Target, a MoaD/ThiS family protein from Methanothrix sp.: MRIRLRSFGSLRRYLGRDLMIEIDEGSLLRDVLLSLPEHERLLDGLKIRDDIYVLVNGRSVSDINTALNDGDEISIVPAIIGG

Starting antibody Fv: VH: QVQLQQSGPGLVKPSGTLSLTCAVSGASIDDAPVWSWVRQSPGRGLEWIGGILFSELINYSPSLKSRVTMSVDQPKNQFSLHLTSVTAADTAVYYCARTGDEFAYWGQGTLVTVSS VL: DIQLTQSPSSLSVSVGDRVTITCRASQAIRRSLAWYQQKPGKAPKLLLYAASNLASGVPSRFSGSGSGTDFTLTISSLQPEDFATYYCQHGLLTTFFGGGTKVEIK

Co-folded model of the target and the binder:
């Protein structure tokens, strides 16, 4: 199946702007994320880092065991944490 | 300081188009992750209409998707809402907002009445 | 889609009371939940983000807790200015709101 990966803001330097990824049917979000170079910038162990948002088809996802479907779009967005 | 100033007509005829604009000052519209439109009808809660992520990714409420368009005017630092084929059910206070992380800024709200 | 269910829908309380409002997500959202306060005729105001972090300028009597599906907003000692409607919210782009909890004077 084919997955579109989009990265935003400062993450584009590490992940590029837009990628098409081919993976096996039944793959999970974590399979995509762990396959990326420098995935430690996105994950703290098996958790999405608190300073990262991951969207699947525009919806926020916190569980990396989320199942993916053919044609899904993953967006990776740096959070702005300040005050 | 970031401020959101709404503009647009408060009265729309049935079957017409509701059009609102949100002007942003104190920040570039490209600096924040999400710019949204939200509405609230009398006696109902908050209803998300749609949002624009980094002026690039737009998503709409499934219930409104067939009638709604949002856009960004980057040179004017503004974003807009268009809702077509309006009925009395679309009468509400409409808010623009910068949402997401810890920064939540809202426009003052615009009461839009759909009157036959 | 994610459903956010707030409880109760309304409360009648007195100044000084401890107030607890709950929000339940239909699926796990970890700590990705915000709380807003809205007074009549005004836009919502952010109180808490990421379940438990106070927004700038929000009094310390407001606190939040929860992870996964069950979240709580607590006002430790209600003040006169805290009579309002409270909403929970989830999502960065696609956004979901709870139905609201109206906190009114007894």
């Amino acid at each position: 199946m084919r997955i579109r990966l989009r990265s935003f803001g400062s993450l584009r330097r590490y992940l590029g702007r837009d990628l098409m990824i081919e993976i096996d049917e039944g793959s999970l979000l974590r399979d995509v994320l762990l396959s990326l170079p420098e995935h430690e910038r996105l994950l703290d162990g098996l958790k999405i880092r608190d300073d990262i948002y991951v969207l699947v088809n525009g919806r926020s996802v916190s569980d990396i065991n989320t199942a993916l479907n053919d044609g899904d779009e993953i967006s990776i967005v740096p959070a702005i944490i300040g005050g | 300081q970031v401020q959101l100033q709404q503009s647009g007509p408060g009265l729309v005829k049935p079957s017409g188009t509701l059009s609102l604009t949100c002007a942003v000052s104190g920040a570039s519209i490209d600096d924040a992750p999400v710019w949204s439109w939200v509405r609230q009808s009398p006696g109902r809660g908050l209803e998300w209409i749609g949002g624009i992520l980094f002026s690039e990714l737009i998503n709409y409420s499934p219930s409104l998707k067939s009638r709604v368009t949002m856009s960004v005017d980057q040179p004017k630092n503004q974003f807009s809402l268009h809702l077509t084929s309006v009925t009395a059910a679309d009468t509400a206070v409409y808010y623009c907002a910068r949402t997401g992380d810890e920064f939540a800024y809202w426009g003052q709200g615009t009461l839009v009445t759909v009157s036959s | 889609d994610i459903q956010l269910t707030q409880s109760p829908s309304s409360l009648s309380v007195s100044v000084g009371d401890r107030v607890t409002i709950t929000c339940r997500a239909s699926q796990a959202i970890r700590r990705s939940l915000a709380w807003y306060q809205q007074k009549p005729g005004k836009a919502p105001k952010l109180l808490l983000y990421a379940a438990s972090n106070l927004a700038s300028g929000v009094p310390s009597r407001f606190s939040g807790s929860g992870s996964g599906t069950d979240f709580t907003l607590t006002i430790s000692s209600l003040q006169p200015e805290d009579f309002a409607t409270y909403y929970c919210q989830h999502g960065l782009l696609t956004t979901f709101f709870g139905g609201g909890t109206k906190v009114e004077i007894k």

The site comprised a sheet face bearing Phe8, Tyr53, Leu55 and Val77, a basic cluster of Arg6, Arg12 and Arg17, loops around Ile48 and Ser60, and the tail from Ala79 to Gly83. Binder residues carry the prefix H: (heavy) or L: (light), target residues have none, and numbering is sequential along each chain. All structures and outcomes here were computed, not measured. Each variant was compared with the template, the best design up to that point.

## Variant 1: CDR-H3 aromatics

H:Asp101 to Phe was paired with H:Phe103 to His. The aspartate had rested against Ile80 and Ile81, the phenylalanine against Gly82. The pair was predicted to be harmless but no help, and was not kept. H:Phe101 lay against Tyr53 and Ala79 while H:His103 made no lasting contact, so a gain may have offset a loss.

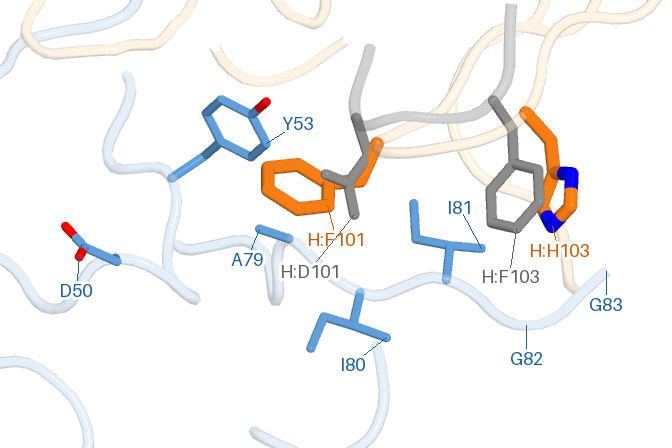
H:Asp101 to Phe and H:Phe103 to His near Tyr53 and the tail, with old side chains gray, new ones orange and target residues blue. Dashes in these pictures mark polar contacts in a single prediction; only those that persist from model to model count as bonds in the text.

## Variant 2: two charged positions

H:Glu56 to Lys came with L:Arg30 to Phe. The glutamate had touched Phe8 and formed salt bridges with Arg6, Arg12 and Arg17, while L:Arg30 had touched Ser62. These edits were expected to hurt, and the complex could not be modelled reliably. A lysine facing the basic cluster would plausibly be repelled, though either edit could have been responsible.

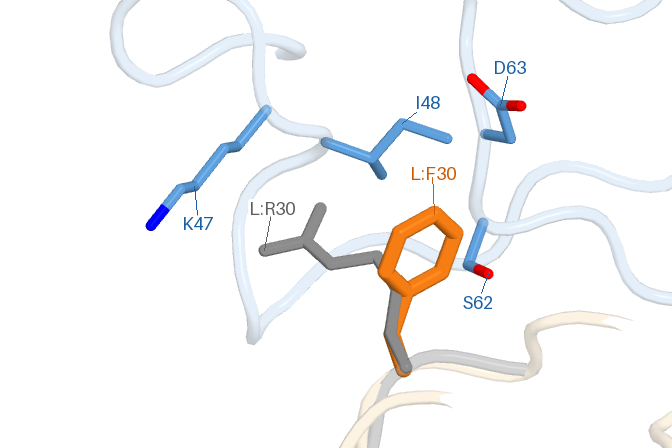
L:Arg30 to Phe, overlaid on the template's pose near Ile48 and Ser62.

## Variant 3: a CDR-L1 serine

L:Ser32 to Glu replaced a residue with no consistent target contact. It was predicted to be very helpful, and this variant became the template. The glutamate lay against Tyr53 and hydrogen-bonded to Ser60, apparently spanning a gap that serine could not. Nearby, L:Arg30 gained contact with Ile48 and a hydrogen bond to the Ile52 backbone, suggesting that the loop as a whole sat better.

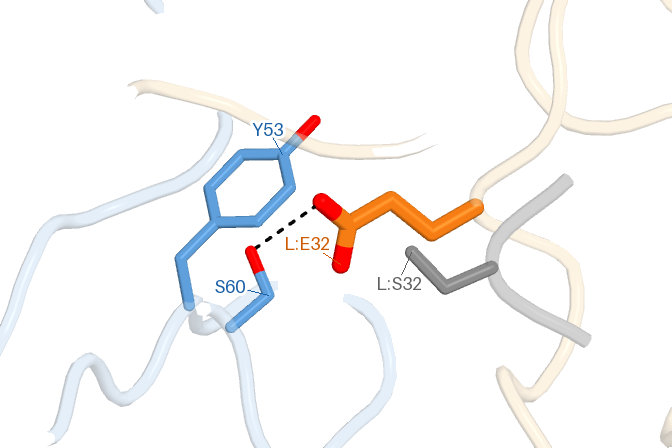
L:Ser32 to Glu beside Tyr53 and Ser60.

## Variant 4: heavy-chain charge

H:Leu57 to Lys accompanied H:Asp101 to Asn. In the new template, the leucine grazed Arg6, Glu73 and Ser75, and the aspartate only brushed Ile81 and Gly82. The combination was predicted to be harmful. H:Lys57 formed a salt bridge with Glu73, and H:Asn101 lightly touched Tyr53 and Ile80. Placing a positive charge near Arg6, or losing the aspartate, may have outweighed the new bridge.

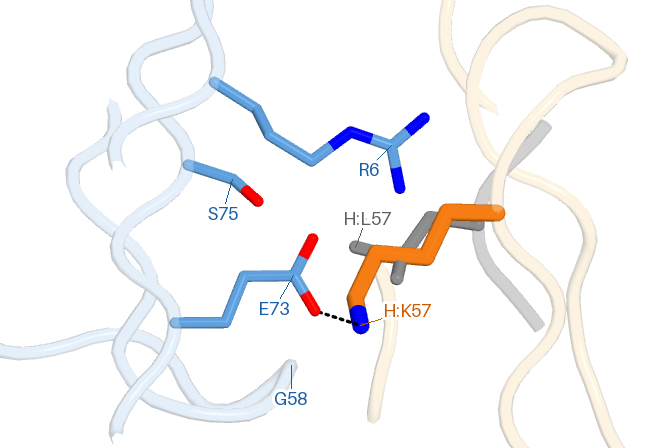
H:Leu57 to Lys with Arg6, Glu73 and Ser75.

## Variant 5: proline and glycine

H:Pro33 to Met and H:Gly100 to Ile replaced residues that had no steady hold on the target in this template. Together they were expected to hurt badly. The methionine skimmed Ile81 and Gly82 and the isoleucine met Ile81, but H:Leu53 shifted from Phe8 to Val77 and L:Arg30 left Ile48. Proline and glycine both shape backbones, so the loops may have been distorted.

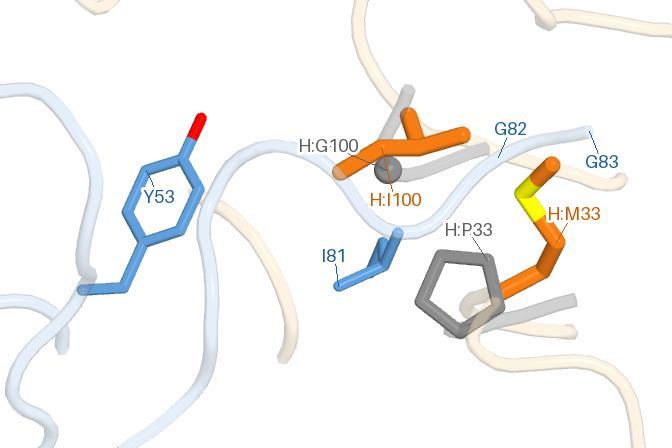
H:Pro33 to Met and H:Gly100 to Ile near Tyr53, Ile81 and Gly82.

## Variant 6: two polar positions

H:Asn59 to Ser was combined with H:Glu102 to Asn. H:Asn59 had hydrogen-bonded to the Asn57 backbone, whereas the glutamate no longer had a regular partner. The edits were predicted to be helpful, and both joined L:Glu32 in the template.

H:Ser59 made no lasting contact, but H:Asn102 rested on Ile81 and bonded to the Gly82 backbone. Hydrogen bonds also appeared from H:Arg98 to the Gly83 backbone and from H:Asp101 to Tyr53. A short, neutral amide may have suited the tail better, although neither edit was tested alone.

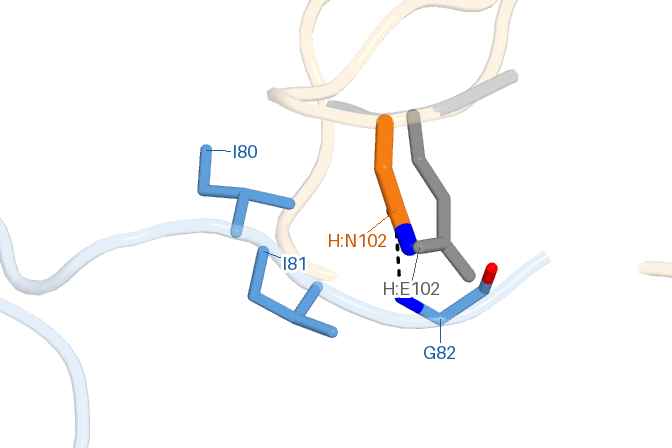
H:Glu102 to Asn beside Ile80, Ile81 and Gly82.

## Variant 7: both CDR3 loops

H:Arg98 to Gly removed the side chain bonded to Gly83, and L:Gly91 to Ala added a methyl where glycine had grazed Ser60. This variant was predicted to be very harmful. No dependable pose emerged, so contacts could not show whether the missing arginine or crowding near Ser60 was the cause.

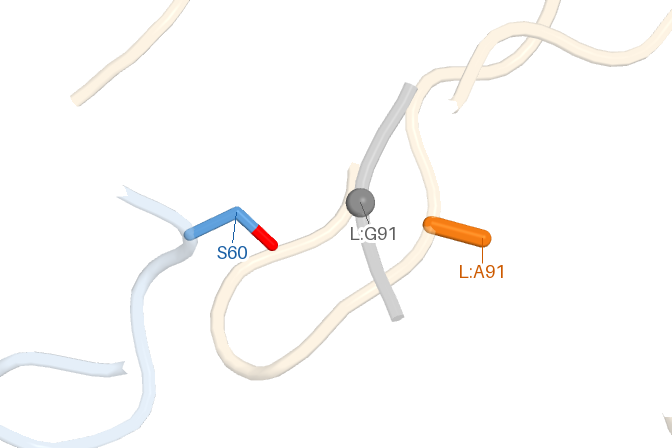
L:Gly91 to Ala, overlaid on the template's pose near Ser60.

## Variant 8: aliphatic side chains

H:Leu57 to Ile came with H:Gly100 to Ala. The leucine had lightly touched the sheet, including Arg6 and Phe8, and the glycine had brushed Ile80. The pair was expected to hurt. H:Ile57 settled against Arg6 and Phe8, while H:Ala100 found no partner. H:Arg98 lost its bond to Gly83 and H:Asp101 its backbone bond to Ile80, hinting that even a methyl could disturb CDR-H3.

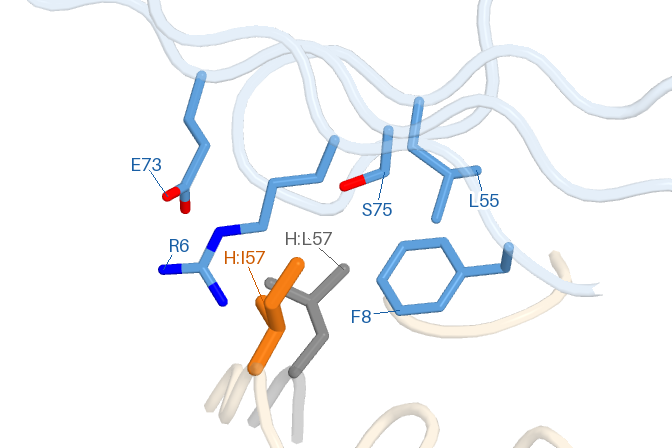
H:Leu57 to Ile with Arg6, Phe8 and Leu55.

## Variant 9: a hydroxyl and an amide

The edits were H:Phe54 to Tyr, at a ring lying against Phe8 and Val77, and H:Gly100 to Asn, at the glycine grazing Ile80. They were predicted to be harmful. The tyrosine kept only Phe8, the asparagine skimmed Tyr53, and neighboring H:Asp101 lost Tyr53 and Ala79. Again, CDR-H3 may have been displaced.

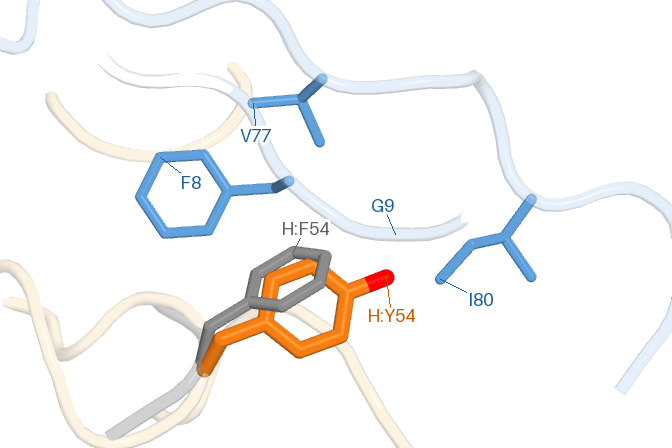
H:Phe54 to Tyr near Phe8, Val77 and Ile80.

## Variant 10: tyrosine in another pairing

H:Phe54 to Tyr, at the ring touching Phe8 and Val77, returned with L:Ile29 to Val, at a residue brushing Ser62. This pair was predicted to be harmless, and the template stayed unchanged. The tyrosine again kept only Phe8, and the valine still brushed Ser62. The hydroxyl thus seemed tolerated, pointing to H:Gly100 to Asn as the likelier problem in variant 9.

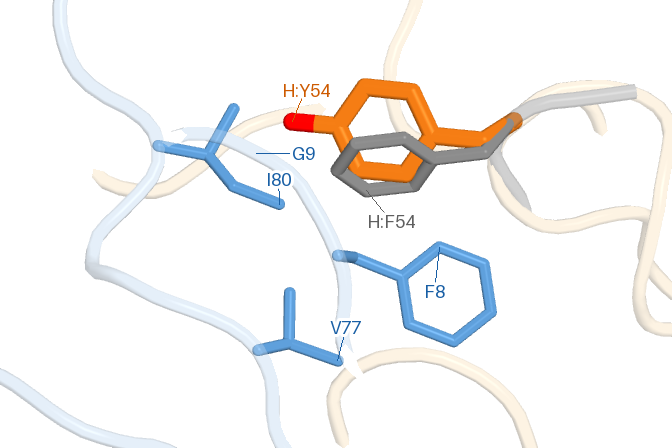
H:Phe54 to Tyr with Phe8, Gly9 and Val77.

## Variant 11: two light-chain loops

L:Arg30 to Tyr accompanied L:Phe96 to Leu. In the template, the arginine hydrogen-bonded to the backbones of Ile48, Arg49 and Ile52 and lay against Ile48 and Ser62, while the phenylalanine grazed Arg59. The edits were expected to hurt greatly. L:Tyr30 only skimmed Ser62, and L:Leu96 had no steady contact. Tyrosine probably could not replace a guanidinium group that donated to several carbonyls at once.

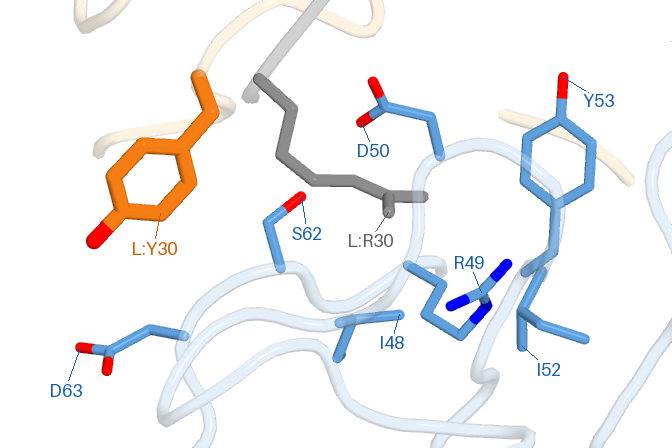
L:Arg30 to Tyr near Ile48, Arg49, Ile52 and Ser62.

## Variant 12: tyrosine in CDR-H3

H:Gly100 to Tyr changed only the glycine that brushed Ile80. It was predicted to be harmful. The ring lay against Tyr53, Ala79 and Ile80, and the residue hydrogen-bonded to the Pro78 backbone. However, H:Arg98 lost its bond to Gly83, H:Asp101 its backbone bond to Ile80, and H:Asn102 its contact with Ile81. The tyrosine's gains apparently did not repay its neighbors' losses.

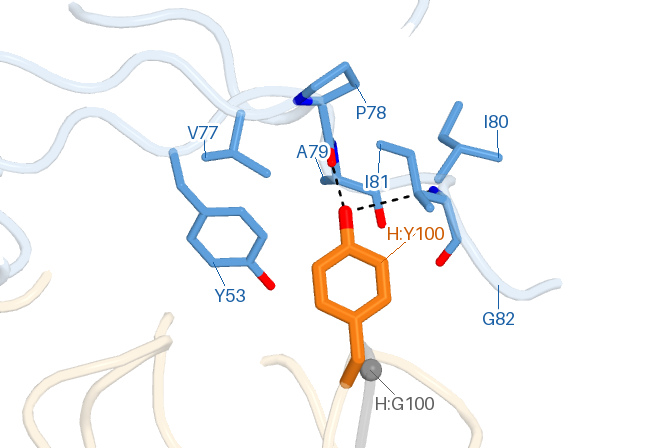
H:Gly100 to Tyr among Tyr53, Pro78, Ala79 and Ile80.

## Variant 13: phenylalanine in CDR-H3

H:Gly100 to Phe put a ring without a hydroxyl at the same spot beside Ile80. This edit was expected to hurt severely. It met Tyr53, Ala79 and Ile80 without bonding to Pro78, and H:Asp101 and H:Asn102 again lost tail contacts. Every variant replacing this glycine fared worse, suggesting that the loop needed its small size or backbone freedom.

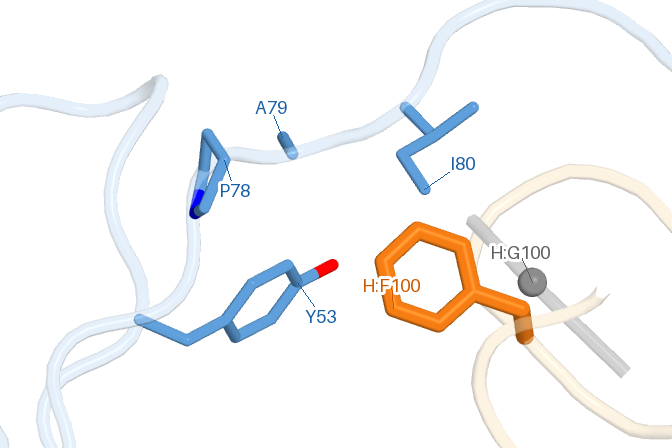
H:Gly100 to Phe among Tyr53, Pro78, Ala79 and Ile80.

## Variant 14: a CDR-L3 leucine

L:Leu93 to Phe enlarged a residue in slight contact with Leu55 and Gly58. The edit was predicted to be very harmful. The ring pressed against both, but H:Glu56 lost its salt bridge with Arg6, and H:Asn102 lost Ile81 and Gly82. The added bulk may have shifted the whole Fv on the target.

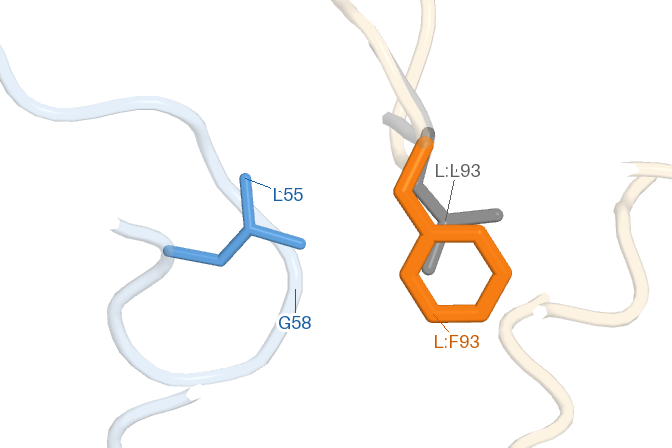
L:Leu93 to Phe beside Leu55 and Gly58.

## Variant 15: a CDR-L1 arginine

L:Arg30 to Ala trimmed the side chain bonded to the Ile48, Arg49 and Ile52 backbones. Alone, it was expected to hurt greatly. Alanine merely grazed Ser62, and H:Arg98 and H:Asn102 lost their bonds to the tail. The arginine therefore seemed to steady the interface well beyond its own loop.

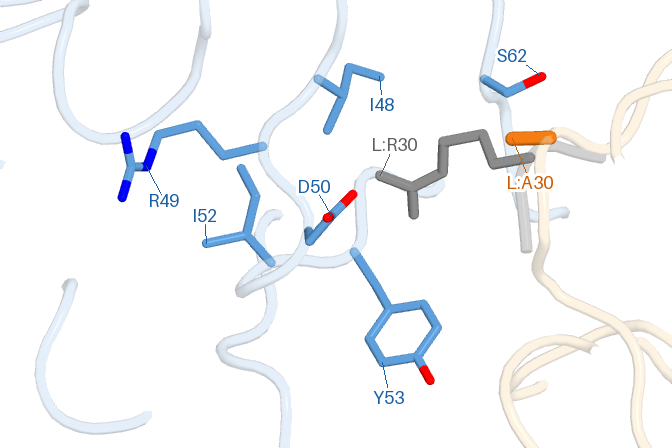
L:Arg30 to Ala near Ile48, Arg49, Ile52 and Ser62.

## What the predictions favored

The best design was variant 6, carrying L:Ser32 to Glu, H:Asn59 to Ser and H:Glu102 to Asn. It was predicted to bind far better than the starting Fv.

Its sequence: VH: QVQLQQSGPGLVKPSGTLSLTCAVSGASIDDAPVWSWVRQSPGRGLEWIGGILFSELISYSPSLKSRVTMSVDQPKNQFSLHLTSVTAADTAVYYCARTGDNFAYWGQGTLVTVSS VL: DIQLTQSPSSLSVSVGDRVTITCRASQAIRRELAWYQQKPGKAPKLLLYAASNLASGVPSRFSGSGSGTDFTLTISSLQPEDFATYYCQHGLLTTFFGGGTKVEIK

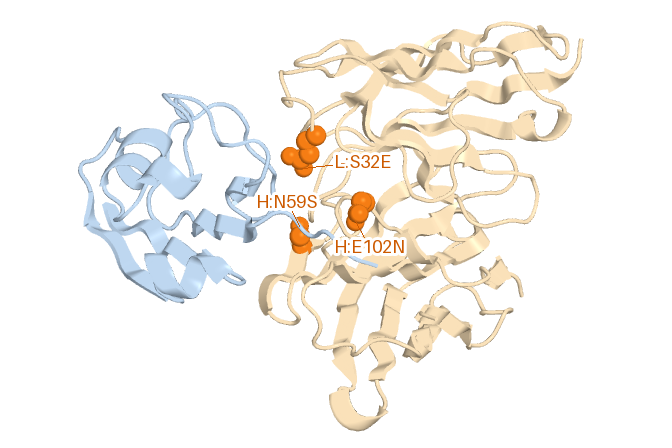
The final complex, with the target pale blue, the binder pale orange and side chains that differ from the start as orange spheres.

The predictions most clearly favored two long, charged side chains in CDR-L1: L:Glu32 reaching Tyr53 and Ser60, and L:Arg30 donating hydrogen bonds to the backbone around Ile48. Along the tail, they favored polar partners at H:Arg98, H:Asp101 and H:Asn102, with H:Gly100 left intact. The modelled interface also placed an aromatic ring, H:Phe54, on Phe8 and an acid, H:Glu56, at the basic cluster. Apart from the glycine, these heavy-chain positions were edited only in pairs, so their roles were less certain.

The predictions disfavored replacing L:Arg30, adding a side chain at H:Gly100, enlarging L:Leu93 and, more tentatively, bringing lysine near the basic cluster. Extra hydrophobic contact did not pay when it cost the hydrogen bonds holding the target's tail.